Client: The target is an outer membrane protein beta-barrel domain-containing protein from Chitinophagaceae.

Target sequence: MRSRLLIFFLIPLFSLTAAAQQDTRMYRNAVGGRIEFGFGSWVGVSWKHLYTRHHATEVAVLFGNLTRVYDLAYHFNGNFPHSPNLQWVLGVGAAYATYKYFDTPEDFFLRPIIGIDARLKGTAINMGFDWRPLLHVSGEAASTRTRFSVPIRLAF

Starting nanobody, numbered sequentially along the chain: QVQLQESGGGLVQAGGSLRLSCAASGSISKLHAMDWDRQAPGKQRELVATITKRGKEEYADSVKGRFTISRDNAKNTVYLQMNSLKPEDTAVYYCNAAERTYDFGFDRYWGQGTQVTVSS

Structure prediction before any mutation:
């Protein structure tokens, strides 16, 4: 009885502390489309979640020619002076490519990420642009440095 | 770019055999796969047999046990040995190849086709 009462009081206090912090994130979540282009193209859906103003995770499912890609990334979103709706991005991710062609092994890539992330002023629209090469780790596909990405998402 | 030329088609009696050849203008050892497809009059094109660069083979159910795909990398040629032919095997047979692209997809190259006619 006494330990449950202490937990009950601590939970409201912890919640009040969290509610007192100002939320400076451009968005909590952004869900929408993402295209990749350069040497080849992929198109799909993306979800980026900001844990804080600076720390984010992105997941995506992308599609190409007989190709399905599962993409996961960590993003660090940094600030620009006097620009609350625009951040630079440094990140690292991984991509797992599967193919609908007979006897085609899956490919695994690591992806450094450099780019920008923006929320259009007065809207729920999130847009960005990044350089996101594919560094081959396993499978048969070669690395490529000529890969760029544009998300267009709804922020909330 | 790979150019493909089929040969070996013709007229054969039911129960007979034919060997189709597909000569490539370049090395086939680096191509991901070489396929034989066929198209009968009034029907859609169907896959008959596939051989990959890793040597794995796959066949349509209608030809299993009767047809054999093989390749000769030194001659840059893929073969389809067709045994126990049936009138239902009458079609234009197409050779095609798949090549991996930088975008992790596949480009396909097609031959002109060769007619196979099986009489009863």

Consultant: All the structures and outcomes here are computed predictions, not measurements.

Client: How does the binder swap Y102K, in CDR3, affect affinity?

Consultant: It has no discernible effect on predicted affinity. The tyrosine rests against target F39, while the lysine finds no steady partner, and binder F104 loses touch with target Y99. The ring at 102 seems dispensable, but the starting design remains the best design so far.

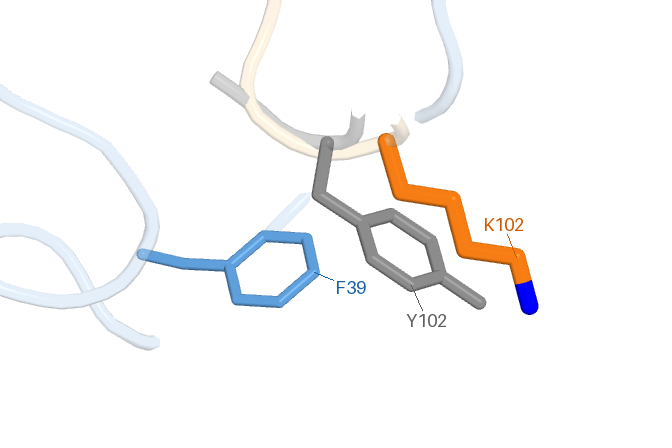
Binder swap Y102K beside target F39, with the old side chain gray, the new one orange and the target blue. These views use one predicted model apiece and draw its polar contacts as dashes; a bond that most other predictions lack is treated as absent in the text.

Client: Do K53G and R54N, in CDR2, weaken or strengthen the association?

Consultant: They are predicted to weaken it greatly. Binder K53 forms a salt bridge with target E140, and R54 with target D103 and E140. This design has no reliable pose, so new contacts are unknown, but removing both positive charges beside an acidic patch is a plausible cause.

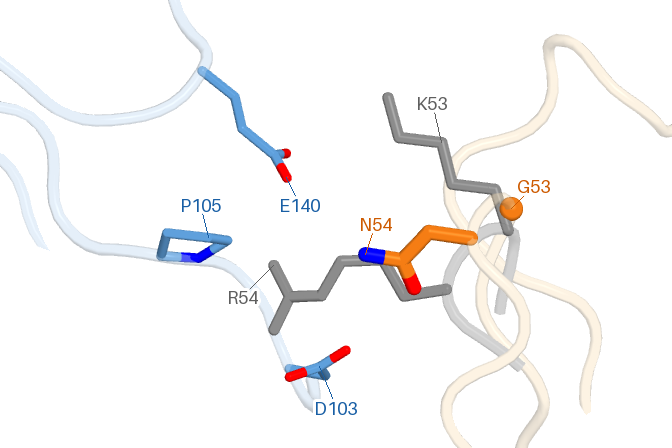
Binder swaps K53G and R54N with target D103, P105 and E140.

Client: Is K56D in CDR2 with R100S in CDR3 an upgrade?

Consultant: No, a large predicted downgrade. Binder K56 lies against target F102 and D103, while R100 only grazes a patch that includes target D107. The variant cannot be placed with confidence. Both swaps make the binder more negative near target aspartates, which may be the trouble.

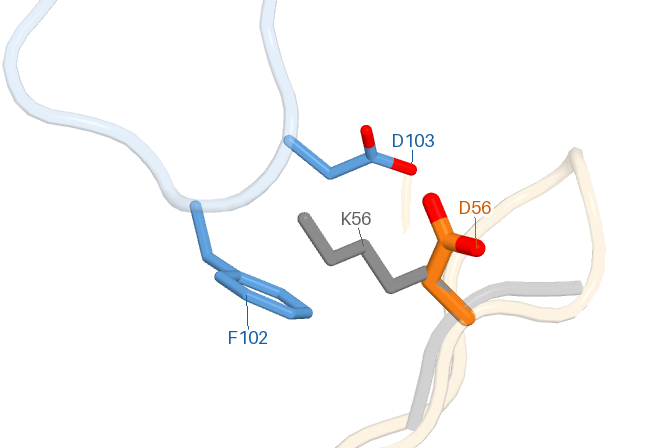
Binder swap K56D, laid onto the earlier design's pose, with target F102 and D103.

Client: In what direction, if any, would K56V with the CDR3 swap G105Q move binding?

Consultant: Downward, by prediction. The valine replaces the lysine lying along target F102 and D103, and the glutamine replaces a glycine that brushes target N65. Lost charge or lost loop flexibility could matter, but no dependable pose emerges to explain the result.

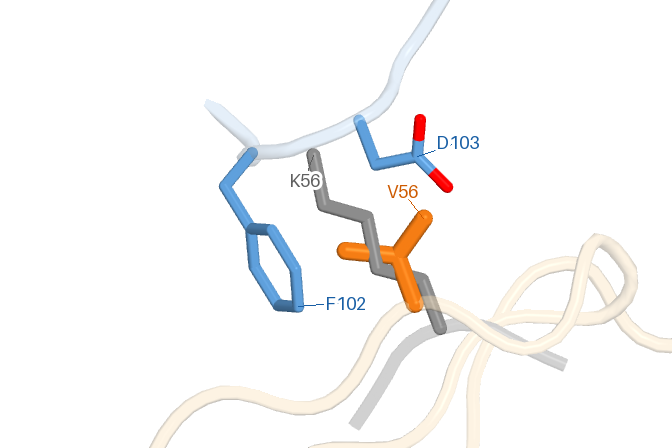
Binder swap K56V with target F102 and D103.

Client: What do the binder's CDR3 swaps D103I and F106E do to binding?

Consultant: Decline, as modelled. Binder D103 touches target G40, and binder F106 nestles among target L66, Y101 and T104. A charged glutamate probably suits that largely nonpolar site poorly, though the new pose is uncertain and either swap could contribute.

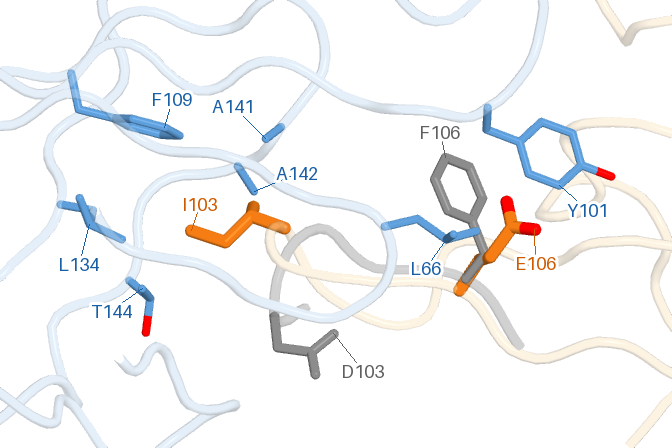
Binder swaps D103I and F106E, laid onto the earlier design's pose, with target residues including L66, Y101 and F109.

Client: What is the effect on affinity of F104L with R108F, both in CDR3?

Consultant: Predicted affinity increases. Binder L104 keeps the phenylalanine's contacts with target W42, Y99 and F109 and its backbone hydrogen bond to T67, while giving up L134 and A141. Binder R108 hardly reaches target Y101, whereas F108 settles against both Y101 and L66, plausibly covering that nonpolar surface better.

Elsewhere, binder D103 gains a backbone hydrogen bond to target W42 and binder F106 reaches target Y99, although the salt bridge from binder K53 to target E140 goes. Neither swap can take sole credit, and both carry forward in the best design so far.

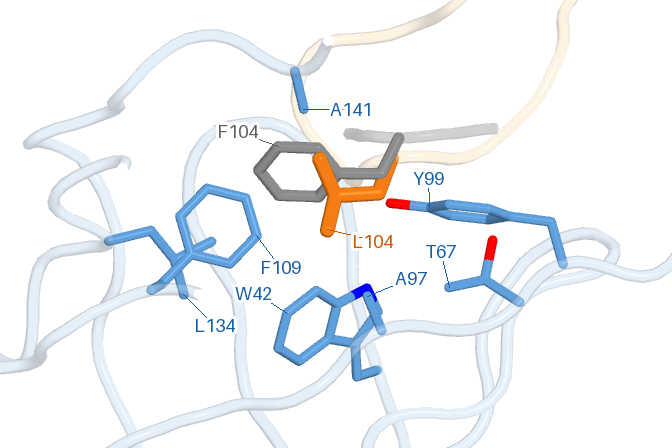
Binder swap F104L with target residues including W42, T67, Y99 and F109.

Client: Does H32V in CDR1 with F106D in CDR3 loosen or tighten the association?

Consultant: It is expected to loosen it sharply. Binder H32 sits against target Y101 and hydrogen-bonds to target T104 and the F102 backbone, bonds a valine side chain cannot make. Aspartate at 106 replaces the ring lying on target L66, Y99 and Y101 with a charge. Either loss could hurt, but there is no trustworthy pose to inspect.

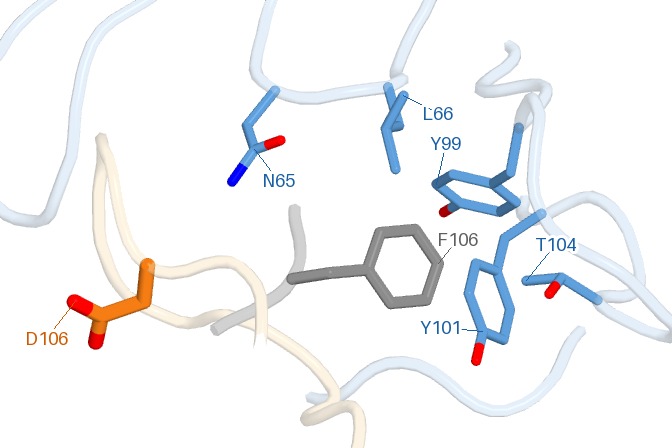
Binder swap F106D, laid onto the earlier design's pose, with target N65, L66, Y99, Y101 and T104.

Client: Would R54W with the reversal L104F be a step up?

Consultant: No, a predicted step down. Binder W54 still touches target D103 and E140 but lacks the arginine's salt bridges. Binder F104 recovers target L134 and A141, and binder K53 regains its bridge to E140, while binder D103 loses its bond to target W42. A bulky, mostly nonpolar ring may suit the acidic patch poorly, but the swaps cannot be separated.

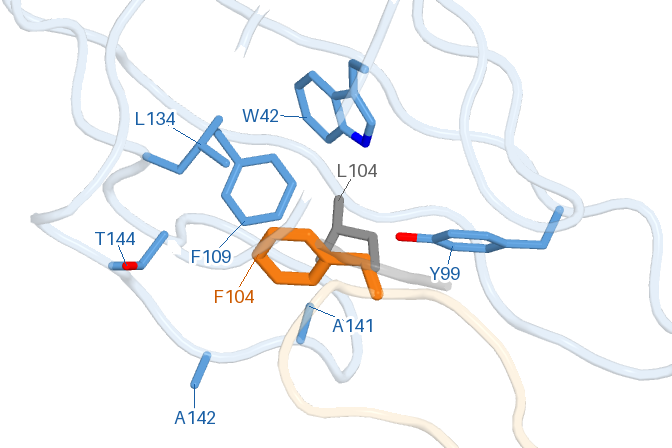
Binder swap L104F with target residues including W42, F109, L134 and A141.

Client: Which way does R100Y alone move binding?

Consultant: Steeply downward, in the prediction. In the best design so far, binder R100 leans on target Y99. The tyrosine keeps that contact, reaches target A141 and hydrogen-bonds to target Y99 and D107, so the local contacts do not explain the drop. The cost may lie in the missing positive charge, or in binder D103 losing its backbone bond to target W42.

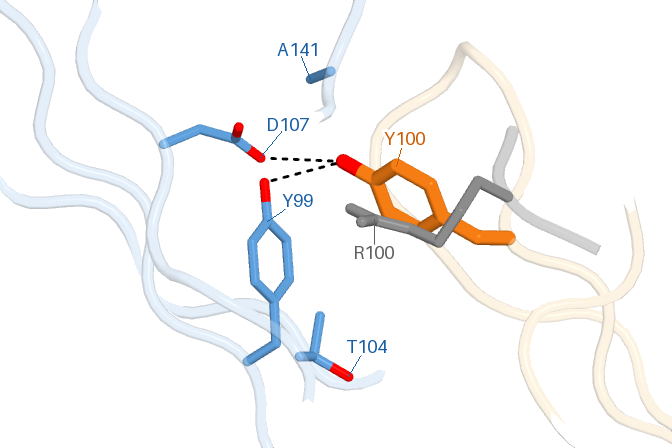
Binder swap R100Y with target Y99, T104, D107 and A141.

Client: Give me a verdict on the consequence of T52H, in CDR2.

Consultant: Decline is the prediction. Binder T52 fits against target F102 and D103 and hydrogen-bonds to the latter. The histidine only skims target D103 and E140, suggesting it is too large for the threonine's niche. A hydrogen bond gained between binder D35 and target Y101 does not make up for it.

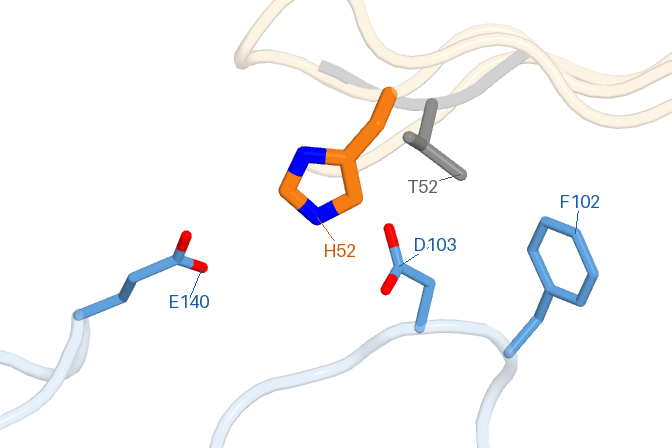
Binder swap T52H with target F102, D103 and E140.

Client: Evaluate the effect on affinity of D35E in CDR1 together with Y102K.

Consultant: Computed affinity increases. In the best design so far, binder D35 scarcely reaches target Y101, while the longer glutamate both presses against it and hydrogen-bonds to it. Binder K102 touches target F39 as the tyrosine does, and binder H32 loses its bond to the target F102 backbone. Since Y102K alone is neutral in the starting design, D35E is the likelier contributor, though the background differs. Both swaps carry forward.

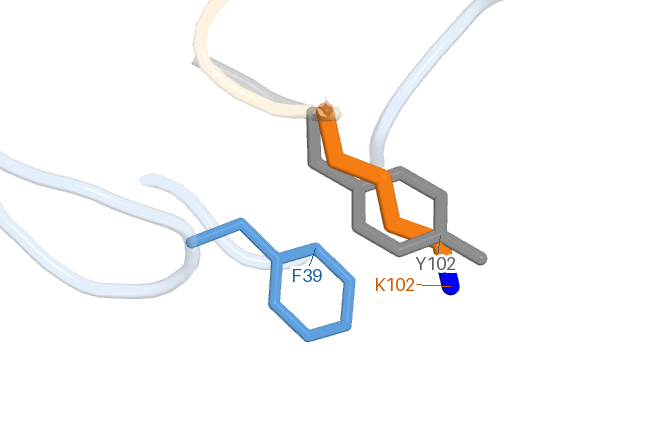
Binder swap Y102K with target F39.

Client: Does R54H weaken or strengthen the association?

Consultant: It strengthens the modelled association. The arginine's salt bridges to target D103 and E140 become histidine hydrogen bonds, and contact with target P105 stays. Binder K53 regains its salt bridge to E140, and binder H32 bonds to the backbone of target F102 and D103. A compact polar ring may satisfy the acids while letting nearby residues settle. This becomes the best design so far.

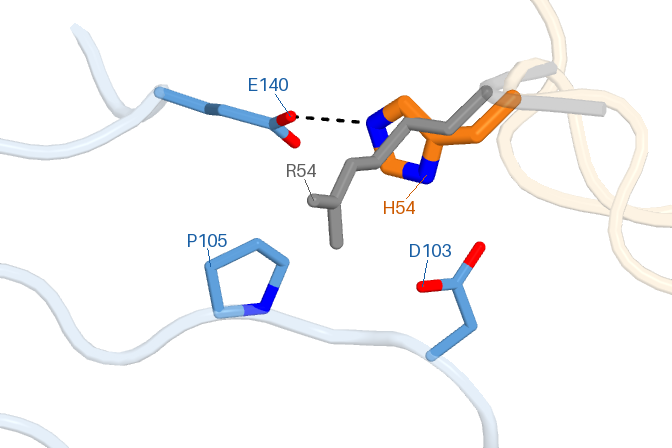
Binder swap R54H with target D103, P105 and E140.

Client: Is T50I in CDR2 with F108Y an upgrade?

Consultant: No, a major downgrade in predicted binding. Binder I50 meets target Y101 and F102 more fully than the threonine does, but Y108 keeps only target Y101 and lets go of L66. Binder F106 also loses target Y99, and binder K102 its backbone bond to target T144. Extra bulk around Y101, from either swap, may shift CDR3.

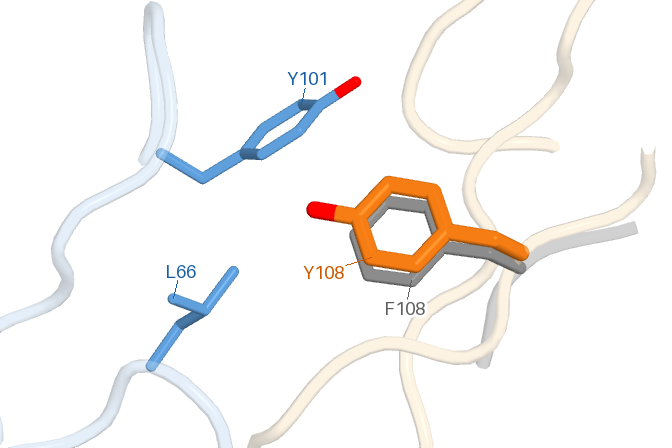
Binder swap F108Y with target L66 and Y101.

Client: Where would E57N in CDR2 with L104I take binding?

Consultant: Far downward, as computed. Binder position 57 only brushes target F102 with either residue. I104 still touches target W42, Y99 and F109, but loses L134 and the leucine's backbone hydrogen bond to T67. Binder K102 loses its bond to target T144, though binder R100 gains bonds to target Y99 and D107. Branching next to the backbone may distort the loop, but L104I is not tested alone.

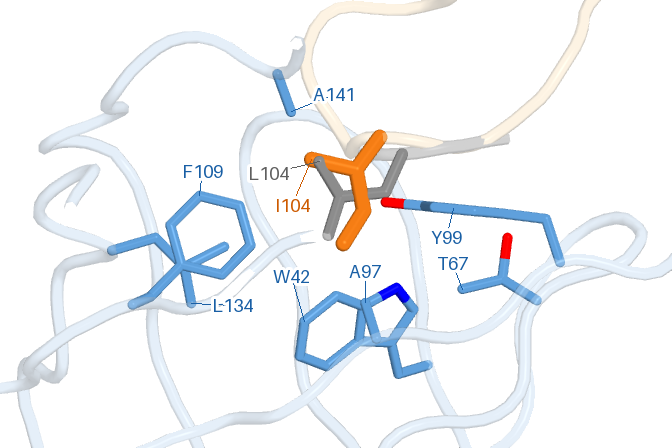
Binder swap L104I with target residues including W42, T67, Y99 and F109.

Client: Sum up the binding consequence of G105Y.

Consultant: A large predicted decline. Binder G105 lightly touches target N65 and T67, whereas the tyrosine spreads over target G40, S41, W42, G64 and N65 and bonds to the S41 backbone. Despite further gains at binder R100, binder D103 loses its bond to target W42, L104 loses target Y99, and H32 loses its bond to the target D103 backbone. The ring seems to win its contacts by displacing the surrounding loop.

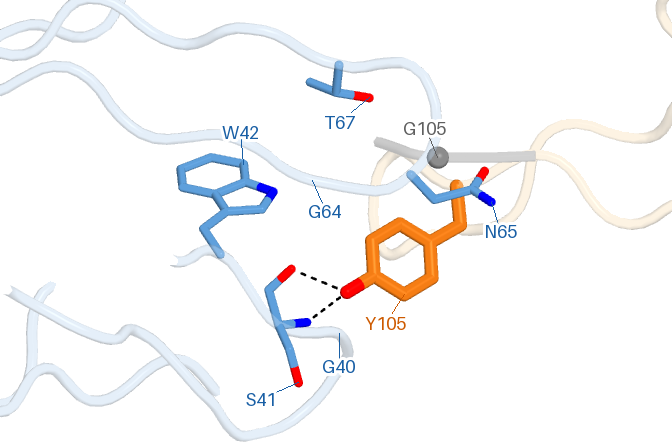
Binder swap G105Y with target G40, S41, W42, G64, N65 and T67.

Client: What happens to affinity with the binder swaps D103G and L104H?

Consultant: Expected affinity decreases greatly. Binder D103 rests on target F39 and G40 with a backbone bond to W42, and the glycine keeps only faint contact there. Binder H104 retains the bond to target T67 and adds one to the A142 backbone, but leaves Y99. Binder R100 again gains bonds as K102 loses its own to target T144. A looser loop and a polar ring in a hydrophobic pocket are both possible causes.

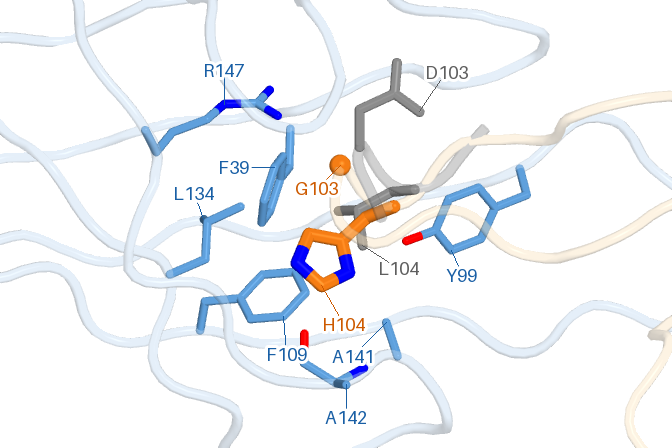
Binder swaps D103G and L104H with target residues including F39, Y99, F109 and A142.

Client: Does A98Y with L104V, both in CDR3, make the association weaker or stronger?

Consultant: Much weaker, by prediction. Binder A98 sits against target Y101, where a tyrosine may not fit, and valine may be too short to replace leucine among target W42, Y99, F109 and L134. With no convincing pose, both ideas remain inferences.

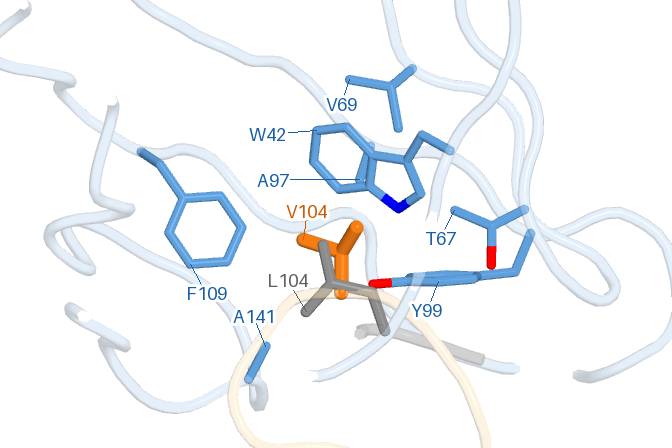
Binder swap L104V with target residues including W42, T67, Y99 and F109.

Client: Which design is best overall?

Consultant: The one carrying D35E, R54H, Y102K, F104L and R108F. It is predicted to bind far better than the start, and its interface is modelled with confidence.

Final sequence: QVQLQESGGGLVQAGGSLRLSCAASGSISKLHAMEWDRQAPGKQRELVATITKHGKEEYADSVKGRFTISRDNAKNTVYLQMNSLKPEDTAVYYCNAAERTKDLGFDFYWGQGTQVTVSS

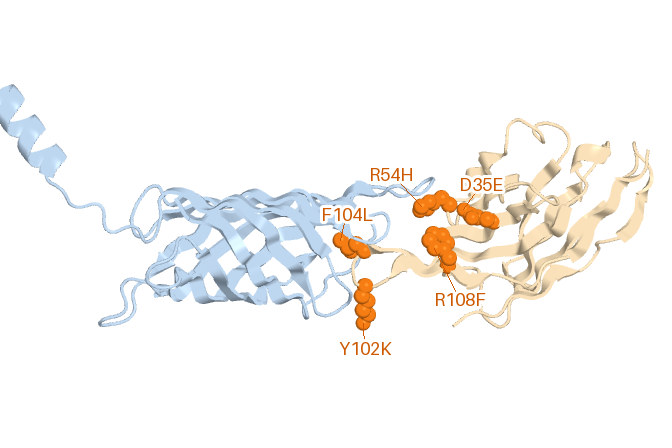
The whole final complex, with the target pale blue, the binder pale orange and the side chains that differ from the start as orange spheres.

Client: What does this target want from a binder?

Consultant: The predictions favor a hydrophobic CDR3 face: leucine at 104 against target W42, Y99 and F109, and phenylalanines at 106 and 108 over target L66 and Y101. They also favor keeping glycine at 105 and the backbone hydrogen bonds from binder 103 and 104 to target W42 and T67. Position 102 accepts tyrosine or lysine.

Around target Y101, they favor binder H32, a small A98 and a glutamate at 35 long enough to hydrogen-bond. Facing the acidic target D103 and E140, they favor a polar CDR2, with a small threonine at 52, histidine at 54 and lysines at 53 and 56.

They disfavor acids at binder 106, bulk at 52 or 105, replacing R100, and isoleucine, valine or histidine at 104, although many of these preferences rest on paired swaps. As R100Y and G105Y suggest, new contacts can come with weaker predicted binding when they disturb those already in place.